Biochemist: The target is an ArsR family transcriptional regulator from Desulfovibrionaceae, possibly just one domain of it. The binder is a nanobody, and both chains are numbered sequentially, with no antibody scheme.

Target: MSKHYPEEVTESLRLHVLRSLVEVGGTTNDSILLTRAHKYAFESFGRDRFRAELRWMERNGLIEFKQIEDSDCYRVELLDYGNDVCHGREMLDGVQNPMLRR

Starting nanobody: QVQLVESGGGLVQAGGSLRLSCAASGSIGSIELMGWYRQAPGKERELVAAILSDGEIIYADSVKGRFTISRDNAKNTVYLQMNSLKPEDTAVYYCNFITSSYRGGEKDFYEYWGKGTPVTVSS

The predicted pose of the binder on its target:
């Protein structure tokens, strides 16, 4: 089944988020992740859309995505499954295959 | 109880330069990101530049080669050197700090914004 162009961009964003989490040591805040994503040509993703993607990733067991008490900040933590998907030890439809080029 | 104190904005001719600075006051935990955003009239706030705790620096494509972000960790201060300014750089510039601390064994994050400093570049 061929993928639509918007799905490929979204799947690439999700992999980028996983890679960013690995690079920063597994736990960070959603604004830091968005800032990193904007560096890699995901500037078209606004904060609301980006948070929707993080929630998708949480629903699929890749991350924990928790609002910090009484703030507009979210804590994002890489889970074991997310680490496995990021490194190609597991595969998940909806995340770009890390073993392919790009 | 962190306060961000911005300075350095103003009116400048096209081709000119400005240097913005922003210092955090108070006890602020571990700094994860220091950055600058800007918002022009009728437009959304956009990232200009950021420095992450590991030293990685990020610039918007529109400012690469003209703007330089730097920091003084001892003073919890971030700077933005803006060279070769253009009228399209006219905006209110906001500094942004993201910090972290541990609470009950969990790492929590806190986001702070300055009040903004206007920059006007005349042609």
């Amino acid at each position: 089944m061929s993928k639509h162009y918007p799905e490929e961009v979204t799947e690439s964003l999700r992999l980028h988020v996983l890679r960013s989490l690995v690079e920063v040591g597994g736990t960070t805040n959603d604004s830091i992740l968005l800032t990193r994503a904007h560096k890699y040509a995901f500037e078209s993703f606004g904060r609301d859309r980006f948070r929707a993607e993080l929630r998708w990733m949480e629903r699929n067991g890749l991350i924990e995505f928790k609002q910090i008490e009484d703030s507009d900040c979210y804590r994002v933590e890489l889970l074991d499954y997310g680490n496995d998907v990021c490194h190609g030890r597991e595969m998940l439809d909806g995340v770009q295959n890390p073993m392919l080029r790009r | 109880q962190v306060q961000l104190v911005e300075s350095g904005g103003g009116l400048v001719q096209a081709g000119g330069s400005l240097r913005l600075s922003c210092a955090a006051s108070g006890s602020i935990g571990s700094i994860e990101l220091m950055g600058w955003y800007r918002q022009a009239p009728g437009k959304e706030r956009e990232l200009v530049a950021a420095i992450l705790s590991d030293g990685e620096i990020i610039y918007a494509d529109s400012v690469k080669g003209r703007f330089t972000i730097s920091r003084d960790n001892a003073k919890n201060t971030v700077y933005l050197q803006m060279n070769s300014l253009k009228p399209e750089d006219t905006a209110v510039y906001y500094c942004n700090f993201i910090t972290s601390s541990y609470r009950g064994g969990e790492k929590d994050f806190y986001e702070y914004w300055g009040k903004g400093t206007p920059v006007t570049v005349s042609s």

Where is the site?

Structural biologist: It spans the target's helical residues from Ser31 to Lys39 and Arg47, strand residues Thr27 to Asn29 and Arg75, and loops including Ile68 to Cys73. Every structure and binding outcome here is computed, not measured. The starting nanobody has no reliably modelled pose.

Biochemist: The first round is Phe109→Met, in the binder's CDR3. Is it predicted to bind worse than the start?

Structural biologist: Yes, worse. A flexible chain replaces an aromatic ring, but neither version docks convincingly, so contacts cannot say why.

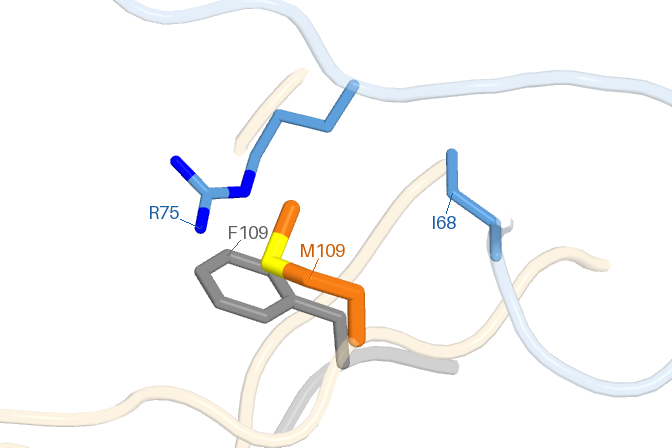
Phe109→Met with target Ile68 and Arg75, the old binder overlaid on the new pose; close-ups show old side chains gray, new ones orange and target residues blue. Only one of the repeated predictions is pictured each time, with dashes for its possible hydrogen bonds; the text follows the consensus of the predictions, so the two can differ.

Biochemist: How does Lys107→Tyr, also in CDR3, fare in the predictions?

Structural biologist: It fares worse. It trades a positive charge for a ring, again without a dependable pose to interpret.

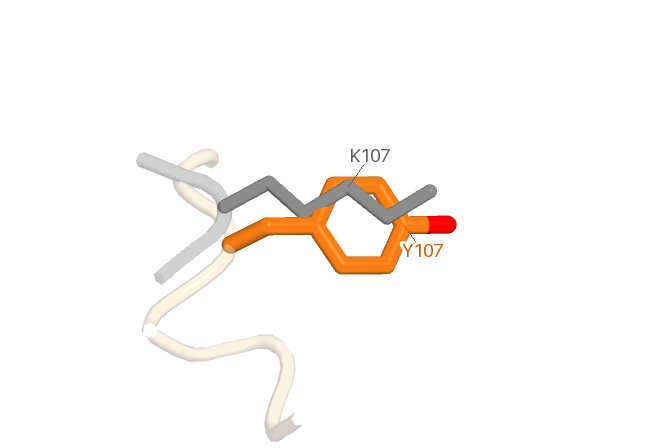
Lys107→Tyr, with no target residue near enough to draw.

Biochemist: Does Arg103→Gly, in the same loop, leave predicted binding intact?

Structural biologist: Yes, essentially untouched. The pose stays uncertain, but losing the whole side chain at no clear cost suggests the arginine contributes little.

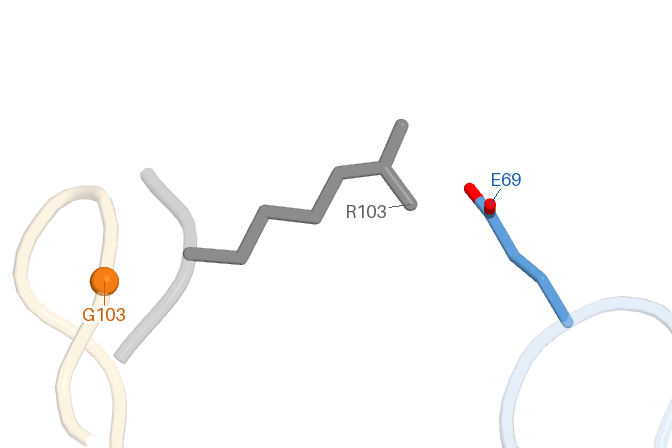
Arg103→Gly with target Glu69.

Biochemist: Is Arg103→Val deleterious to modelled binding?

Structural biologist: No, it is neutral. The valine makes no lasting contact with the target, which fits a position indifferent to these changes in size and charge.

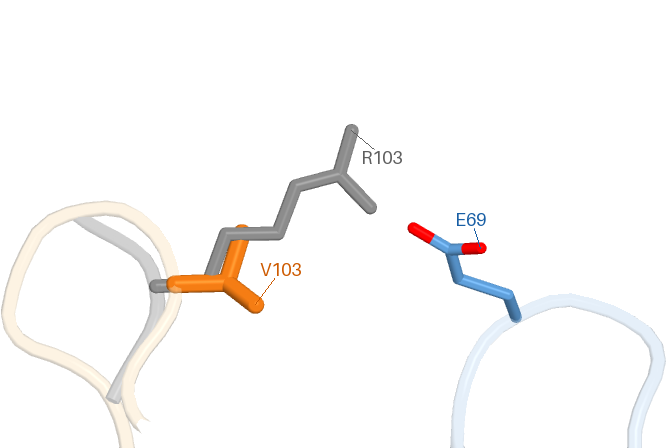
Arg103→Val with target Glu69.

Biochemist: Is Phe109→Leu expected to bind worse than the running best, still the starting design?

Structural biologist: Yes, worse. No trustworthy pose emerges, but since leucine and methionine both fall short, I infer that hydrophobicity alone cannot replace the ring.

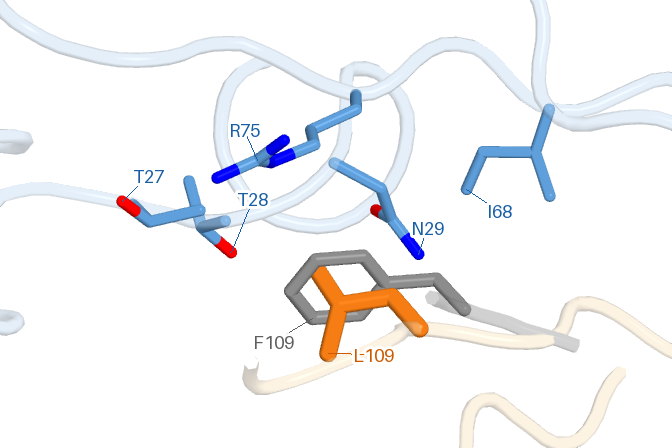
Phe109→Leu with target Thr27, Thr28, Asn29, Ile68 and Arg75.

Biochemist: How does Asp108→Asn, next door in CDR3, compare computationally?

Structural biologist: About equally. It keeps the shape and removes the charge, which seems to matter little while the pose is unsettled.

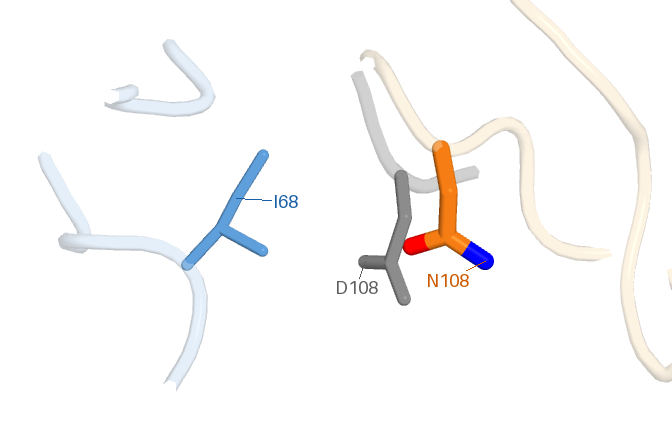
Asp108→Asn with target Ile68.

Biochemist: Does Leu52→Phe + Ile58→Glu, both in CDR2, preserve predicted binding?

Structural biologist: No, it impairs it. One substitution adds bulk and the other puts a charge in place of a hydrophobic group. With no credible pose, I cannot single out either.

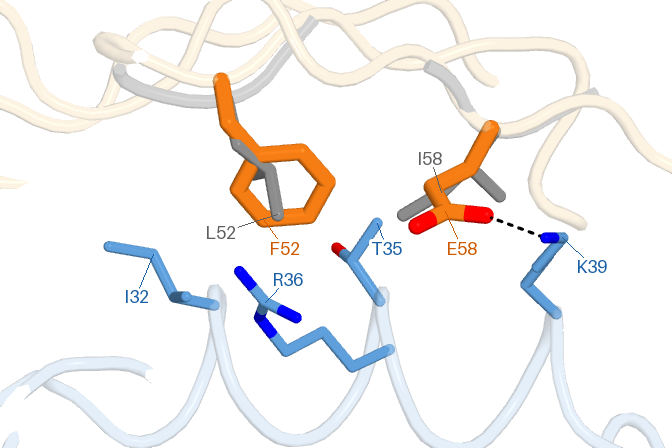
Leu52→Phe + Ile58→Glu with target Ile32, Thr35, Arg36 and Lys39.

Biochemist: Is Leu33→Ser, in CDR1, predicted to be deleterious?

Structural biologist: Yes, deleterious. Serine is shorter and offers much less nonpolar surface, though the docking is too uncertain to show what is lost.

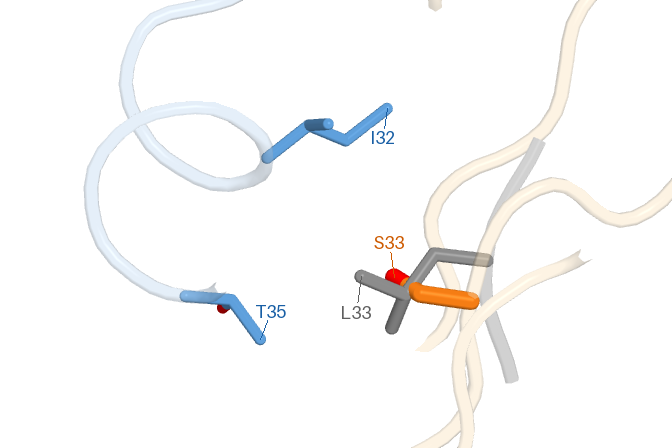
Leu33→Ser with target Ile32 and Thr35.

Biochemist: Is Ile58→Val, in CDR2, worse at binding in the model?

Structural biologist: No, it's better, and becomes the running best. A defined pose appears, with Val58 resting against the target's helical Thr35, His38 and Lys39. Valine is one carbon smaller and still hydrophobic, so it may fit that surface more comfortably.

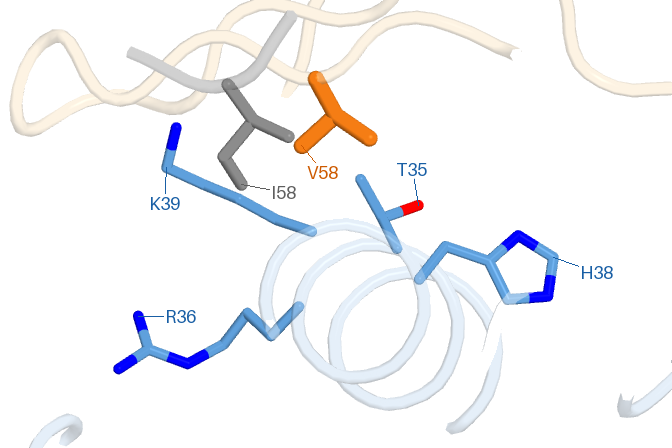
Ile58→Val with target Thr35, Arg36, His38 and Lys39.

Biochemist: With Val58 carried forward, how is Asp54→Pro + Phe109→Asn predicted to fare?

Structural biologist: Worse, and the pose becomes unreliable. Asp54, in CDR2, only grazes target Arg36 in the running best, while Phe109 lies against the strand at Thr27, Thr28 and Asn29. Losing that ring could be costly, but proline also constrains the backbone, and the effects are not separated.

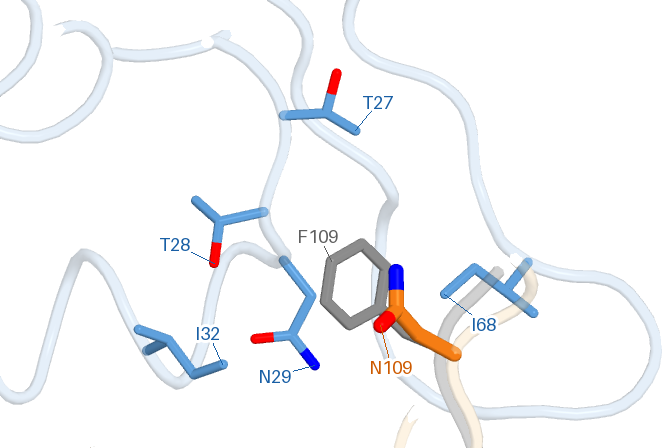
Phe109→Asn, overlaid on the earlier design's pose, with target Thr27, Thr28, Asn29, Ile32 and Ile68.

Biochemist: Does Leu33→Gly + Ile57→Thr, in CDR1 and CDR2, leave modelled binding intact?

Structural biologist: No, it impairs it, leaving no dependable pose. Leu33 sits against target Ile32 and Thr35, and Ile57 makes a backbone hydrogen bond to target Lys39. Glycine removes the packing side chain while threonine could keep the backbone bond, but either substitution may contribute.

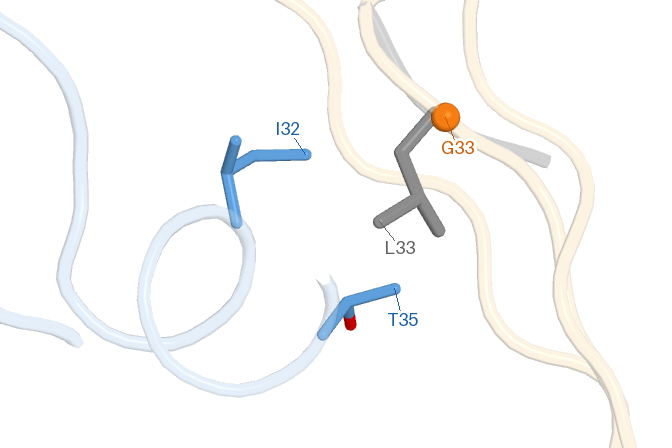
Leu33→Gly with target Ile32 and Thr35.

Biochemist: Is Leu33→Ile on its own deleterious in the prediction?

Structural biologist: Yes, deleterious, and the docking turns uncertain. Isoleucine matches leucine in size but branches next to the backbone, so meeting target Ile32 and Thr35 probably depends on shape and reach.

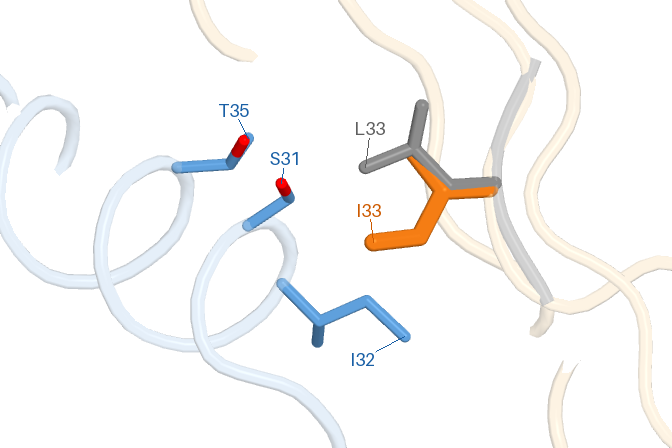
Leu33→Ile, overlaid on the earlier design's pose, with target Ser31, Ile32 and Thr35.

Biochemist: Is Ile98→Asp, near the base of CDR3, computed to bind worse?

Structural biologist: Yes, worse, with no settled pose. Ile98 nestles against target Asn29 and Ile32. A carboxylate there would probably shed water without finding a positive partner.

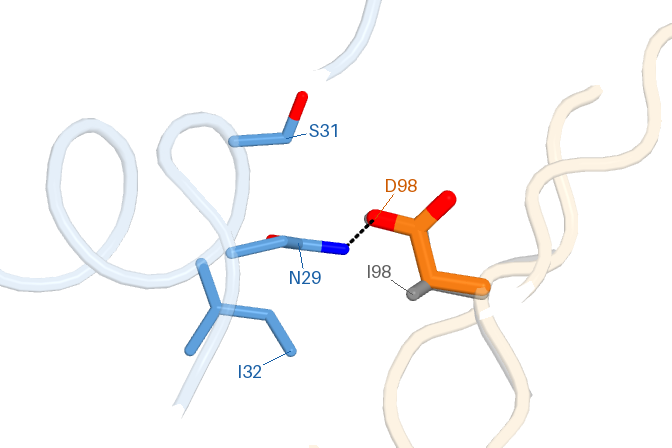
Ile98→Asp with target Asn29, Ser31 and Ile32.

Biochemist: How does Gly105→Ser + Phe109→Trp, both in CDR3, compare with the running best?

Structural biologist: It is predicted to bind far better, and both substitutions carry forward. Trp109 keeps the contacts with target Thr27, Thr28 and Asn29, extends to Ile68, Cys73 and Arg75, and makes a backbone hydrogen bond to Ser71. The larger ring plausibly bridges strand and loop. Position 105 has no persistent contact either way, but serine could alter the loop's shape, so tryptophan cannot take sole credit.

Elsewhere, binder Leu47 gains packing with target His38, Glu56 a salt bridge to Arg36, and Lys107 a backbone hydrogen bond to Arg75. Binder Glu32 leaves target Ile32, Ile98 leaves Asn29, and Ile57 loses its bond to Lys39.

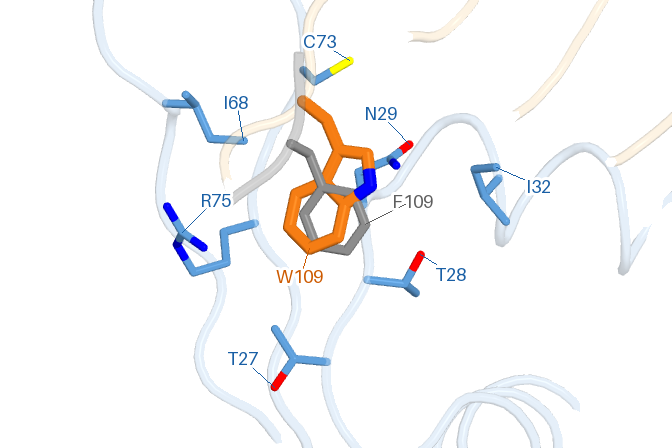
Phe109→Trp with target Thr27, Thr28, Asn29, Ile32, Ile68, Cys73 and Arg75.

Biochemist: Does Ile57→Val, in CDR2, leave expected binding intact?

Structural biologist: Yes, essentially untouched. Either side chain only brushes target Lys39, so one carbon fewer presumably changes little. The running best keeps isoleucine.

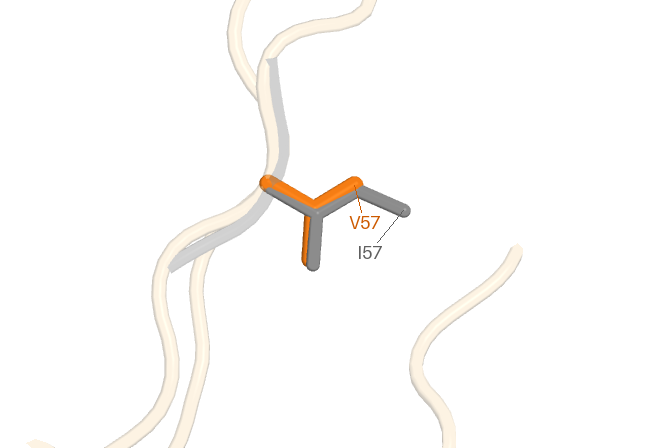
Ile57→Val, with no target residue within drawing range.

Biochemist: Is Lys107→Asp, in CDR3, deleterious to predicted binding?

Structural biologist: Yes, deleterious. The backbone hydrogen bond to target Arg75 survives, and binder Ile98 and Glu111 even gain contacts with target Cys73 and Asp72, respectively. Those contacts don't explain the decline. Tyrosine also did worse here, so lysine's charge may help beside the target's acidic loop.

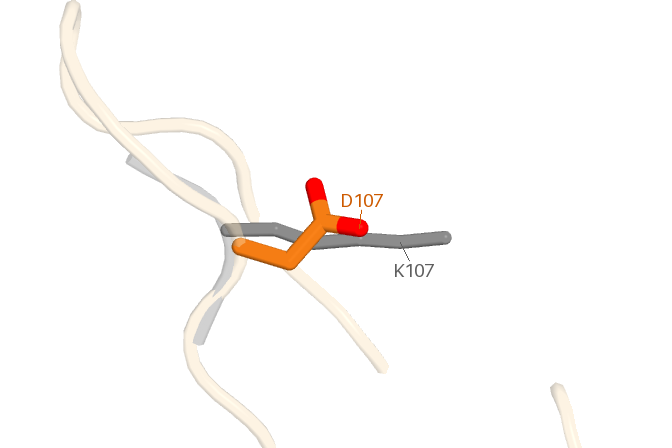
Lys107→Asp, with no target residue close enough to show.

Biochemist: Is Leu33→Lys, in CDR1, predicted to bind worse than the running best?

Structural biologist: No, it's better, and it is kept. Lysine retains the packing against target Ile32 and Thr35 and adds hydrogen bonds to Ser31 and Thr35, while binder Leu52 gains contact with Thr35. Its long carbon chain seems to do leucine's job while the amine reaches the hydroxyls. Serine and glycine lack that reach, and isoleucine branches early and has no polar tip.

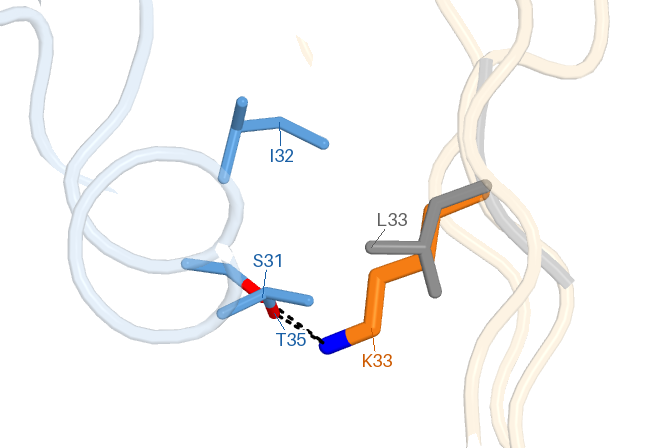
Leu33→Lys with target Ser31, Ile32 and Thr35.

Biochemist: How does Tyr110→Met + Glu111→Tyr, in CDR3, fare in the model?

Structural biologist: Far worse, with no credible pose. In the running best, Tyr110 leans on target Ser71, and Glu111 forms a salt bridge with Arg47 despite lying near the like-charged Asp72. The ring at 110 and the charge at 111 go together, so I cannot divide the blame.

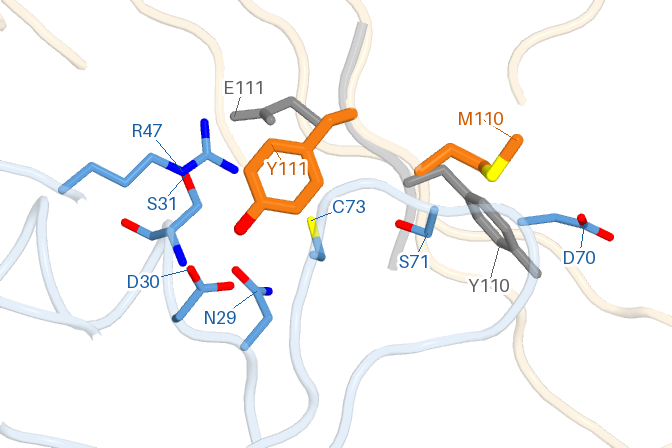
Tyr110→Met + Glu111→Tyr, overlaid on the earlier design's pose, with target residues including Arg47, Asp70, Ser71 and Cys73.

Biochemist: Does Glu111→Met alone leave predicted binding intact?

Structural biologist: No, it impairs it severely. Methionine lies against target Asp72 and Cys73, but the salt bridge to Arg47 is gone, and binder Val58 loses contact with target His38. I infer that the salt bridge is worth much more than the new packing and the relief of repulsion from Asp72.

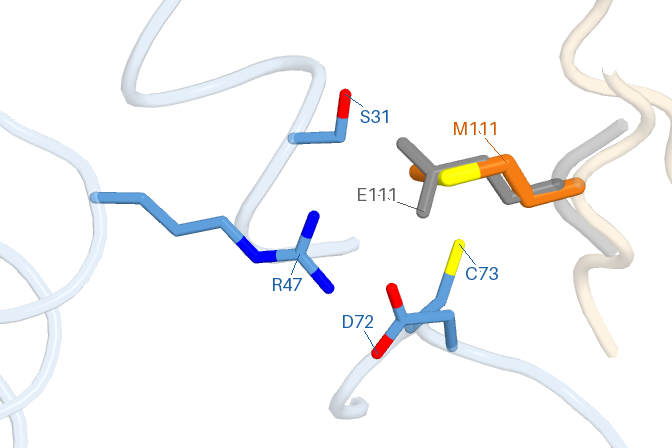
Glu111→Met with target Ser31, Arg47, Asp72 and Cys73.

Biochemist: Which design comes out best overall?

Structural biologist: The one carrying Leu33→Lys + Ile58→Val + Gly105→Ser + Phe109→Trp. It is predicted to bind far better than the start, with a confidently modelled interface.

Final nanobody: QVQLVESGGGLVQAGGSLRLSCAASGSIGSIEKMGWYRQAPGKERELVAAILSDGEIVYADSVKGRFTISRDNAKNTVYLQMNSLKPEDTAVYYCNFITSSYRGSEKDWYEYWGKGTPVTVSS

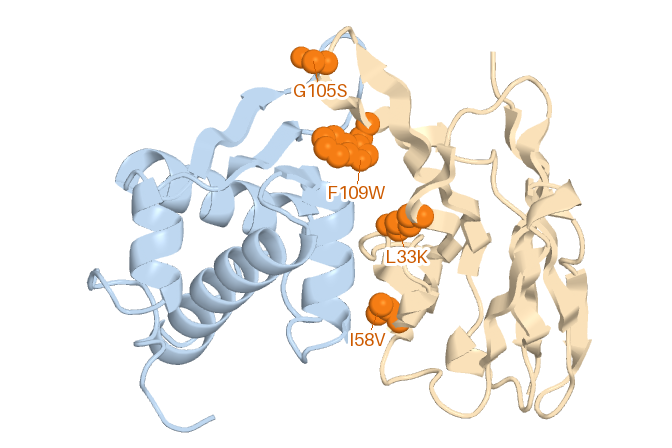
The whole final complex, with the target pale blue, the binder pale orange and side chains that differ from the start as orange spheres.

Biochemist: So what does this target want from a binder?

Structural biologist: In CDR3, the predictions favor a large aromatic at 109, spanning the target's Thr27 to Asn29 strand and Ile68 and Cys73, and an acid at 111 facing Arg47. They also favor lysine at 107 and a hydrophobic residue at 98. Against the target's helix, they favor a long, polar-tipped side chain at binder position 33 and a compact hydrophobic one at 58.

In the final model, binder Asp54 and Glu56 pair with target Arg36, Glu56 also with Lys39, and Glu106 and Asp108 with Arg75. These look supportive, but none was changed alone in that pose. Positions 103 and 57 tolerated the single substitutions tried.

The predictions argue against smaller, nonaromatic residues at 109, short or beta-branched ones at 33, aspartate at 98, aspartate or tyrosine at 107, and giving up the negative charge at 111 for hydrophobic packing.